Student: The target is a CarD-like/TRCF RNAP-interacting domain-containing protein from Bacillales.

Target sequence: MYNVGDVVIYSSHGLCSIEDICEQTFNDITKSYYVLQPLNEPQLIIRTPIDNSKKQLRDIIKKEEALSILHSFTSPGVEWIEQNTHRMRFHLEIIKSGNRQKQANLLNTLLRKKLEYRSNEKKFPNQEEKLLQSLQDTIFSEFSIALNKSSDEIYEYVLTQLH

Starting minibinder: GAYETMLRVLGEFLGQIRKYLDVVFKDPEKYPNPLVIMTRTKEGNRMTFFYERTTDENGNSTTRVEVSANGPELERLLRREAERLIRELQRKYQ

Predicted structure:
């Protein structure tokens, strides 16, 4: 299914490279394992059984889909709900969906709102700032691999789309 | 010294173990077993953490935790702290 050198998404933990595929015996049971190395924690090695990997490993986004999502920042994102409690619930639903386009639309709105707050010399709320940073880290780290661009390059590109 | 370095690298590894275990305990169906995490520090320390949950035909679950390290003191400390961490997470997500 995956080959050595592939970059995959390891459940909710993030991006890992497949460093090796090998048989290993743990507790007298021998299985074939993917040997994973998290891209942001290179000292760690994680082994997961190949038979069990379909629940834990997912493909990274394809280049064409990543470009399409980045271009979508030229259009408005999601609705901005003024009541804080209702807005939080809406944002959490988008996060829980696991849908890349919906999450990008939320990031779009958060970026636009942050720029609006800055232009009005207001402080962007801490709760939304944390969410923005989390979405940026998640989306741009994956897209960075898919497009062979740095996260900074992707961020700068997105900023040019927000006019 | 060497002892202080050992405690620092142990603490860092336990922090990483907690991060991965927290996800497993929160949503065990999404993150099936076994969980095997290994590290090798630039100081030459090697540590392995193994966690497995097994459910029998009757729905009874058992947990197996194994650790190893390339030093008997480090391994002893790792085992003690990993077991403490497991009990803490069991209480948190009970």
């Amino acid at each position: 299914m995956y080959n050595v050198g592939d970059v995959v998404i390891y459940s909710s933990h993030g991006l890992c490279s497949i460093e090796d595929i090998c048989e290993q015996t743990f507790n007298d049971i021998t299985k074939s394992y993917y040997v994973l190395q998290p891209l942001n924690e290179p000292q760690l090695i994680i082994r997961t059984p190949i038979d069990n990997s379909k629940k834990q490993l997912r493909d990274i986004i394809k280049k064409e889909e990543a470009l399409s999502i980045l271009h979508s920042f030229t259009s408005p994102g999601v609705e901005w709900i003024e009541q804080n409690t209702h807005r939080m619930r809406f944002h959490l639903e988008i996060i829980k969906s696991g849908n890349r386009q919906k999450q990008a639309n939320l990031l779009n709105t958060l970026l636009r709102k942050k720029l609006e707050y800055r232009s009005n010399e207001k402080k962007f709320p801490n709760q939304e700032e944390k969410l923005l940073q989390s979405l940026q880290d998640t989306i741009f780290s994956e897209f960075s691999i898919a497009l062979n661009k740095s996260s900074d390059e992707i961020y700068e590109y997105v900023l040019t789309q927000l006019h | 010294g060497a002892y202080e370095t050992m405690l620092r690298v142990l603490g860092e590894f336990l922090g990483q173990i907690r991060k991965y275990l927290d996800v497993v305990f929160k949503d065990p169906e999404k993150y099936p077993n076994p969980l095997v995490i290994m590290t090798r520090t630039k100081e030459g320390n090697r540590m392995t953490f193994f966690y497995e949950r097994t459910t029998d035909e009757n729905g009874n679950s058992t947990t197996r935790v194994e650790v190893s390290a390339n030093g008997p003191e480090l391994e002893r400390l790792l085992r003690r702290e990993a077991e403490r961490l497991i009990r803490e997470l069991q209480r948190k997500y009970q």

Every structure and outcome here is a prediction, and none comes from measurement.

What does Pro32Tyr do in the binder's loop?

Tutor: Predicted binding is unchanged. Proline rests against target Gln56, whereas tyrosine finds no lasting partner, suggesting that this contact is dispensable. The starting sequence remains the working design.

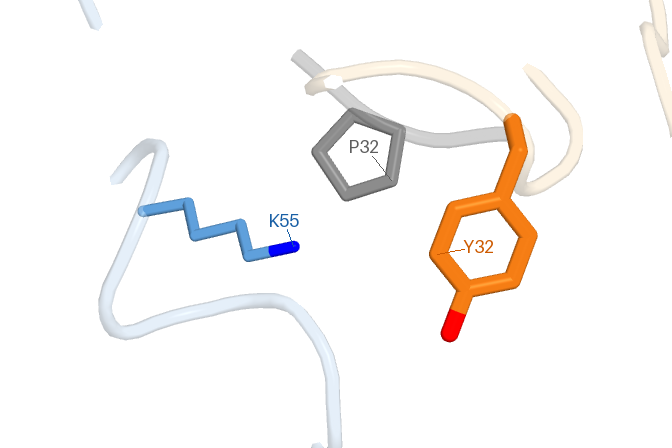
Pro32Tyr near target Lys55, with the old binder overlaid on the new pose, the old side chain gray, the new one orange and the target blue. Dashes in these pictures mark polar contacts in a single prediction; a bond that most other predictions lack is treated as absent in the text.

Student: What about Glu29Pro + Lys30Tyr + Glu52Asp?

Tutor: Predicted affinity stays about level, so the variant is set aside. In the loop, Tyr30 lies against target Lys55, which lysine only grazed, while position 29 still just brushes it. On the second strand, Asp52 gives up a faint contact with target Asn27.

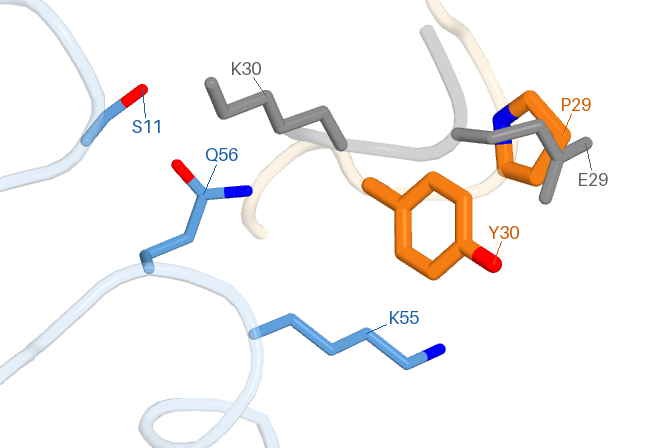
Lys30Tyr and Glu29Pro with target Ser11, Lys55 and Gln56.

Student: And Gln16His + Pro32Leu + Phe50Trp?

Tutor: The combination is computed to be neutral, and the working design stands. His16 adds target Glu41 to its Leu44 contact, Leu32 trades target Gln56 for Asn52, and Trp50 stays against target Phe26. Elsewhere, binder Lys19 loses its salt bridge to Glu41 and binder Val36 leaves Phe26, so gains and losses may cancel.

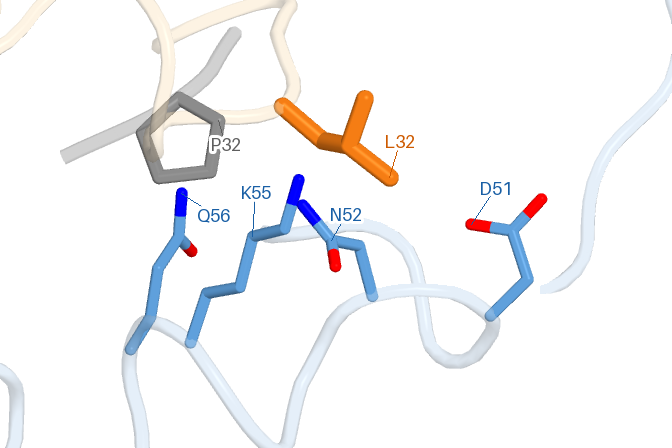
Pro32Leu among target Asp51, Asn52, Lys55 and Gln56.

Student: How does Gln16His fare alone?

Tutor: Predicted binding is improved, and His16 enters the working design. From the first helix, glutamine touched target Leu44, while histidine reaches both Leu44 and Glu41. The ring's broader packing seems to outweigh the lost salt bridge between binder Lys19 and Glu41. The accompanying replacements in the previous variant apparently masked this benefit.

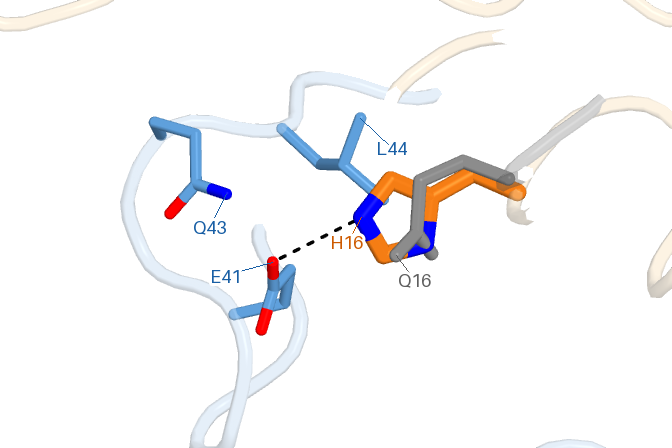
Gln16His beside target Glu41, Gln43 and Leu44.

Student: What happens with Pro34Val + Arg79Glu?

Tutor: Predicted affinity decreases, and neither is kept. Val34 in the loop sits more firmly against target Tyr33 and Pro49 than proline did, but binder Val23, Met38 and Arg64 lose their packing against target His13, Arg47 and Asn27, respectively. The local gain may disturb the wider fit. Position 79, on the second helix, has no stable contact either way, though its charge reversal could contribute.

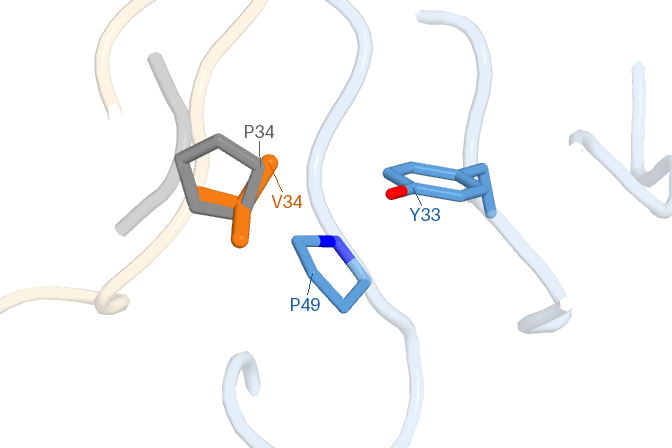
Pro34Val with target Tyr33 and Pro49.

Student: And Ile37Phe + Thr39Val + Phe50Glu, in the strands?

Tutor: The modelled interface deteriorates sharply, with no reliable placement of the binder, and the variant is dropped. Previously, Ile37 skimmed target Leu44 and Ile45, Thr39 hydrogen-bonded to the target's Gln43 backbone, and Phe50 met target Phe26. Added bulk, a missing hydroxyl or a charge beside an aromatic ring could each be responsible.

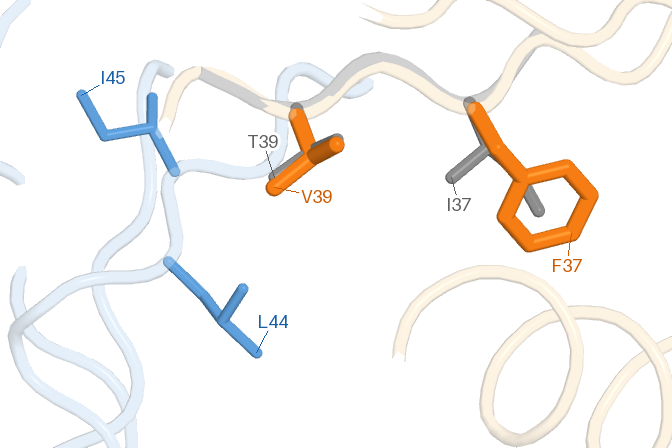
Thr39Val and Ile37Phe near target Leu44 and Ile45, with the old binder overlaid on the new pose.

Student: What does Thr54Arg do?

Tutor: It leaves predicted binding unchanged and is not adopted. Threonine on the second strand has no persistent target contact, and the longer arginine only just reaches target Ile29. A hydrogen bond appears between binder Tyr31 and target Ser11, without evident benefit.

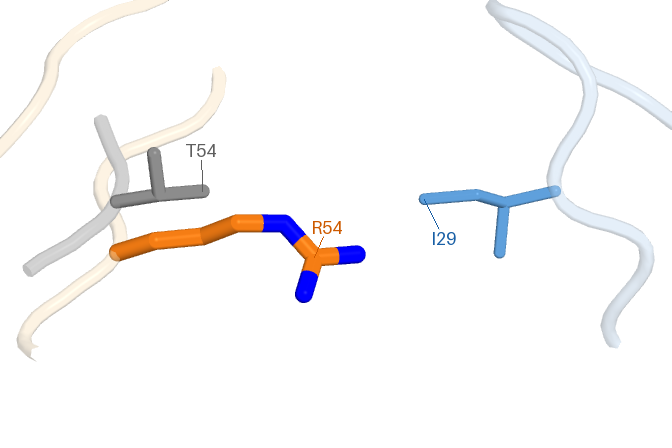
Thr54Arg near target Ile29.

Student: How about Glu29Asp + Asn33Asp + Thr63Ile?

Tutor: This variant is predicted to bind more weakly and is discarded. Asn33 only brushed target Pro49 and Asn52, whereas Asp33 presses against Pro49 and forms a salt bridge with target Lys31. However, Asp29 loses a slight touch on target Lys55, and binder Lys30 and Pro32 lose their backbone hydrogen bond and packing with target Gln56. Those loop losses may outweigh the new charge pair. Position 63, on the third strand, stays off the interface.

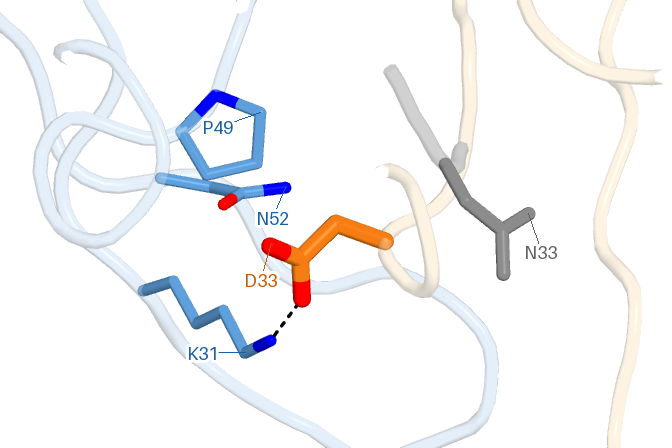
Asn33Asp with target Lys31, Pro49 and Asn52.

Student: And Arg40Lys + Phe50Thr?

Tutor: Predicted binding is reduced, so the working design stays. Lys40 preserves the backbone hydrogen bond with target Gln43, but the small Thr50 scarcely reaches target Phe26. Binder Pro34 picks up Phe26, while binder Arg64 loses its packing against target Asn27. Losing the aromatic ring is a plausible cause, given that tryptophan was tolerated, although neither replacement is isolated.

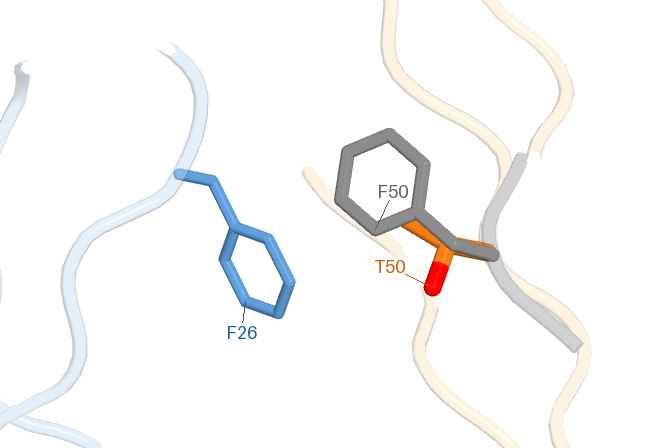
Phe50Thr beside target Phe26.

Student: What comes of Phe13Gln + Arg40His + Arg64Thr?

Tutor: It is computed to be strongly unfavorable, yields no trustworthy bound arrangement, and is rejected. In the working design, Phe13 covers target Leu44, Arg40 pairs with the backbone of target Gln43, and Arg64 lies against target Asn27. Making a hydrophobic contact polar could be costly, but the blame cannot be assigned to one replacement.

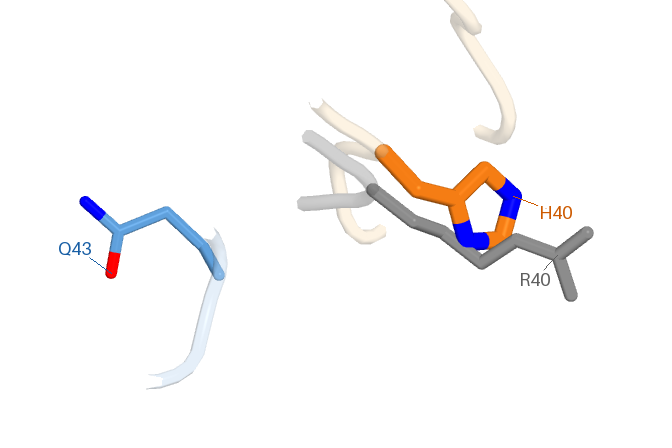
Arg40His with target Gln43.

Student: What about Val23Gln + Met38Glu?

Tutor: Predicted affinity increases, and both join the working design. On the first helix, Gln23 keeps valine's contact with target His13 and adds a hydrogen bond to target Ser12. On the first strand, Glu38 retains methionine's backbone bond to target Ile45 and its packing against Ile45 and Arg47, adding a salt bridge to that arginine. Binder Pro34 also settles against target Pro49, while binder Lys30 loses its backbone bond to target Gln56. Either replacement may help by adding a polar partner without sacrificing packing.

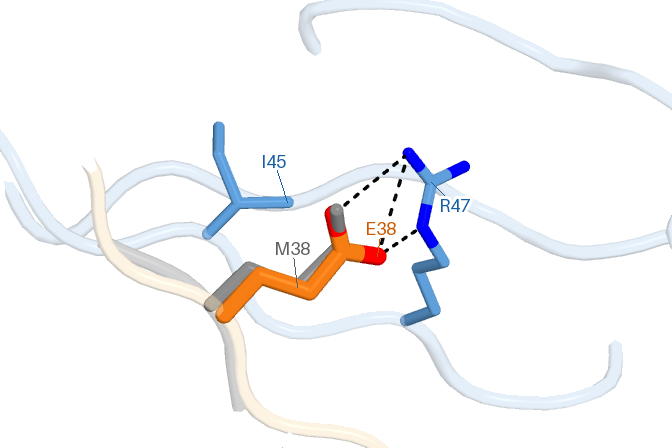
Met38Glu alongside target Ile45 and Arg47.

Student: And Lys19Thr?

Tutor: Predicted binding is essentially the same, so lysine stays. The shorter threonine loses this helix position's contact with target His13, and the bond from binder Gln23 to target Ser12 disappears too. Neither interaction seems essential.

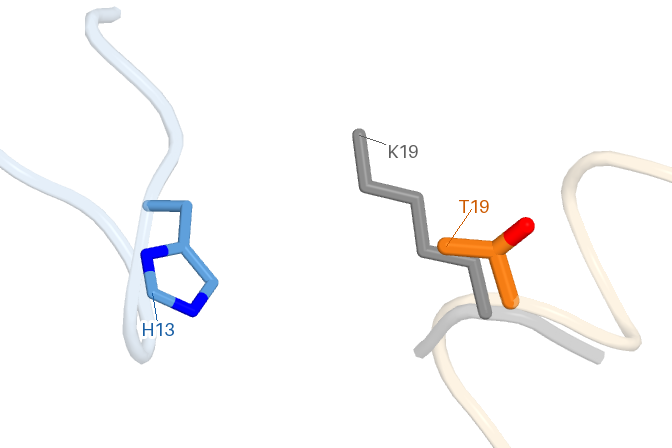
Lys19Thr near target His13.

Student: How does Tyr20His + Gln23Ser compare?

Tutor: The modelled interface holds about steady, and the pair is not retained. His20 keeps tyrosine's contacts with target Tyr10, His13 and Ile46, but not Leu44. Ser23 hydrogen-bonds to target His13 instead of Ser12. The binder's loop gains contacts with target Ser11, His13 and Thr48 while losing one with Pro49, perhaps compensating for the smaller side chains.

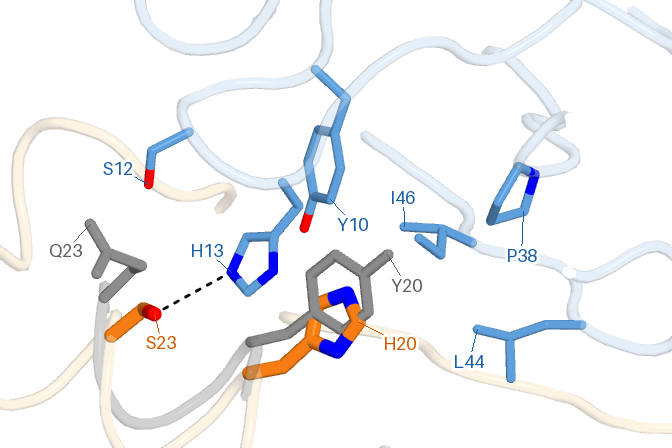
Tyr20His and Gln23Ser with target Tyr10, Ser12, His13, Leu44 and Ile46.

Student: What happens with Glu38Leu + Arg40Tyr + Ser68Arg?

Tutor: This variant is predicted to bind much more tightly and becomes the working design. The binder shifts on the target. Leu38 meets target Ile46, giving up glutamate's contacts with Ile45 and Arg47, including the salt bridge. Tyr40 lies against target Gln43 and Leu44 in place of arginine's backbone bond. Strand pairing slides by one residue, so binder Thr39 and Thr41 now bond to the target backbone at Ile45 and Gln43.

Binder His16 gains a hydrogen bond to target His13, while binder Tyr20 leaves target Tyr10, His13 and Ile46. Better coverage of the target's hydrophobic strand may explain the gain. Position 68, on the third strand, makes no lasting contact before or after, but no single replacement can be credited.

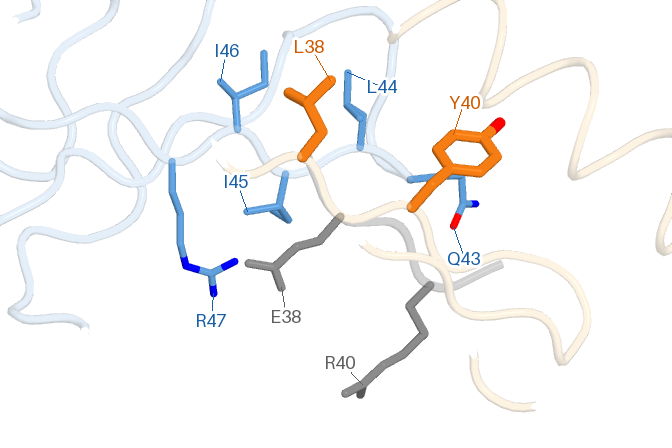
Glu38Leu and Arg40Tyr along target Gln43, Leu44, Ile45, Ile46 and Arg47.

Student: And Tyr20Phe + Leu35Glu?

Tutor: Predicted affinity is about unchanged, so neither is carried forward. On the first strand, Leu35 touched target Lys31, Tyr33 and Pro49. Glutamate keeps the Lys31 and Pro49 packing, forms a salt bridge to Lys31 and hydrogen-bonds to Tyr33. Meanwhile, Phe20 has a looser hold on target Ser12, and the binder's loop loses backbone bonds to target Lys55 and Gln56. These losses may offset the new polar contacts.

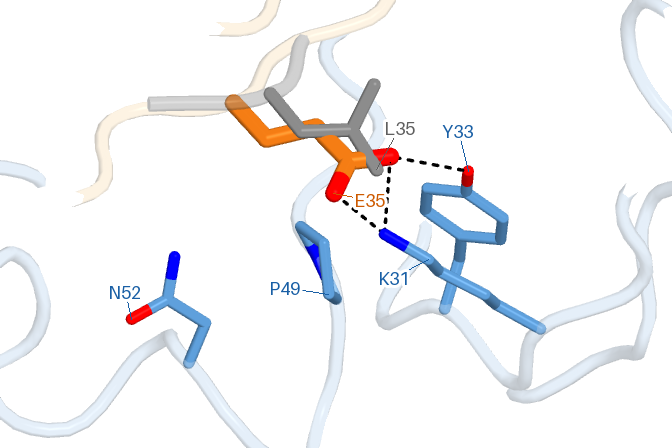
Leu35Glu with target Lys31, Tyr33, Pro49 and Asn52.

Student: Which design is best overall?

Tutor: The one carrying Gln16His + Val23Gln + Met38Leu + Arg40Tyr + Ser68Arg. Its predicted binding is greatly improved over the start, and its interface is modelled with confidence.

Final sequence: GAYETMLRVLGEFLGHIRKYLDQVFKDPEKYPNPLVILTYTKEGNRMTFFYERTTDENGNSTTRVEVRANGPELERLLRREAERLIRELQRKYQ

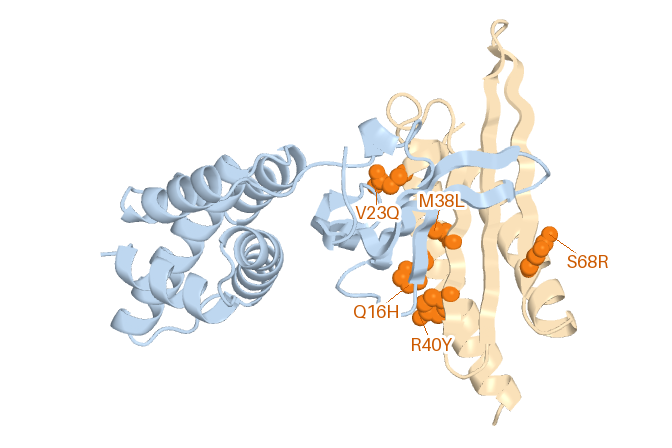
The final complex, with the target pale blue, the binder pale orange and side chains that differ from the start as orange spheres.

Student: What does this target want from a binder?

Tutor: The predictions favor a strand whose backbone, at binder positions 37, 39 and 41, pairs with target Arg47, Ile45 and Gln43. Around it they favor hydrophobic and ring-shaped side chains: Leu38 against target Ile46, and Phe13, His16 and Tyr40 around target Leu44. Only His16 has its benefit shown in isolation. At the edges, the favored design places an aromatic residue at 50 against target Phe26, the long Arg64 against target Asn27, and the polar Gln23 by target Ser12.

The predictions discourage combinations that make Phe13 or Phe50 polar, and loop replacements that gain one contact while loosening others. Extra salt bridges are no guarantee of higher predicted affinity, and the largest modelled gain comes while giving one up.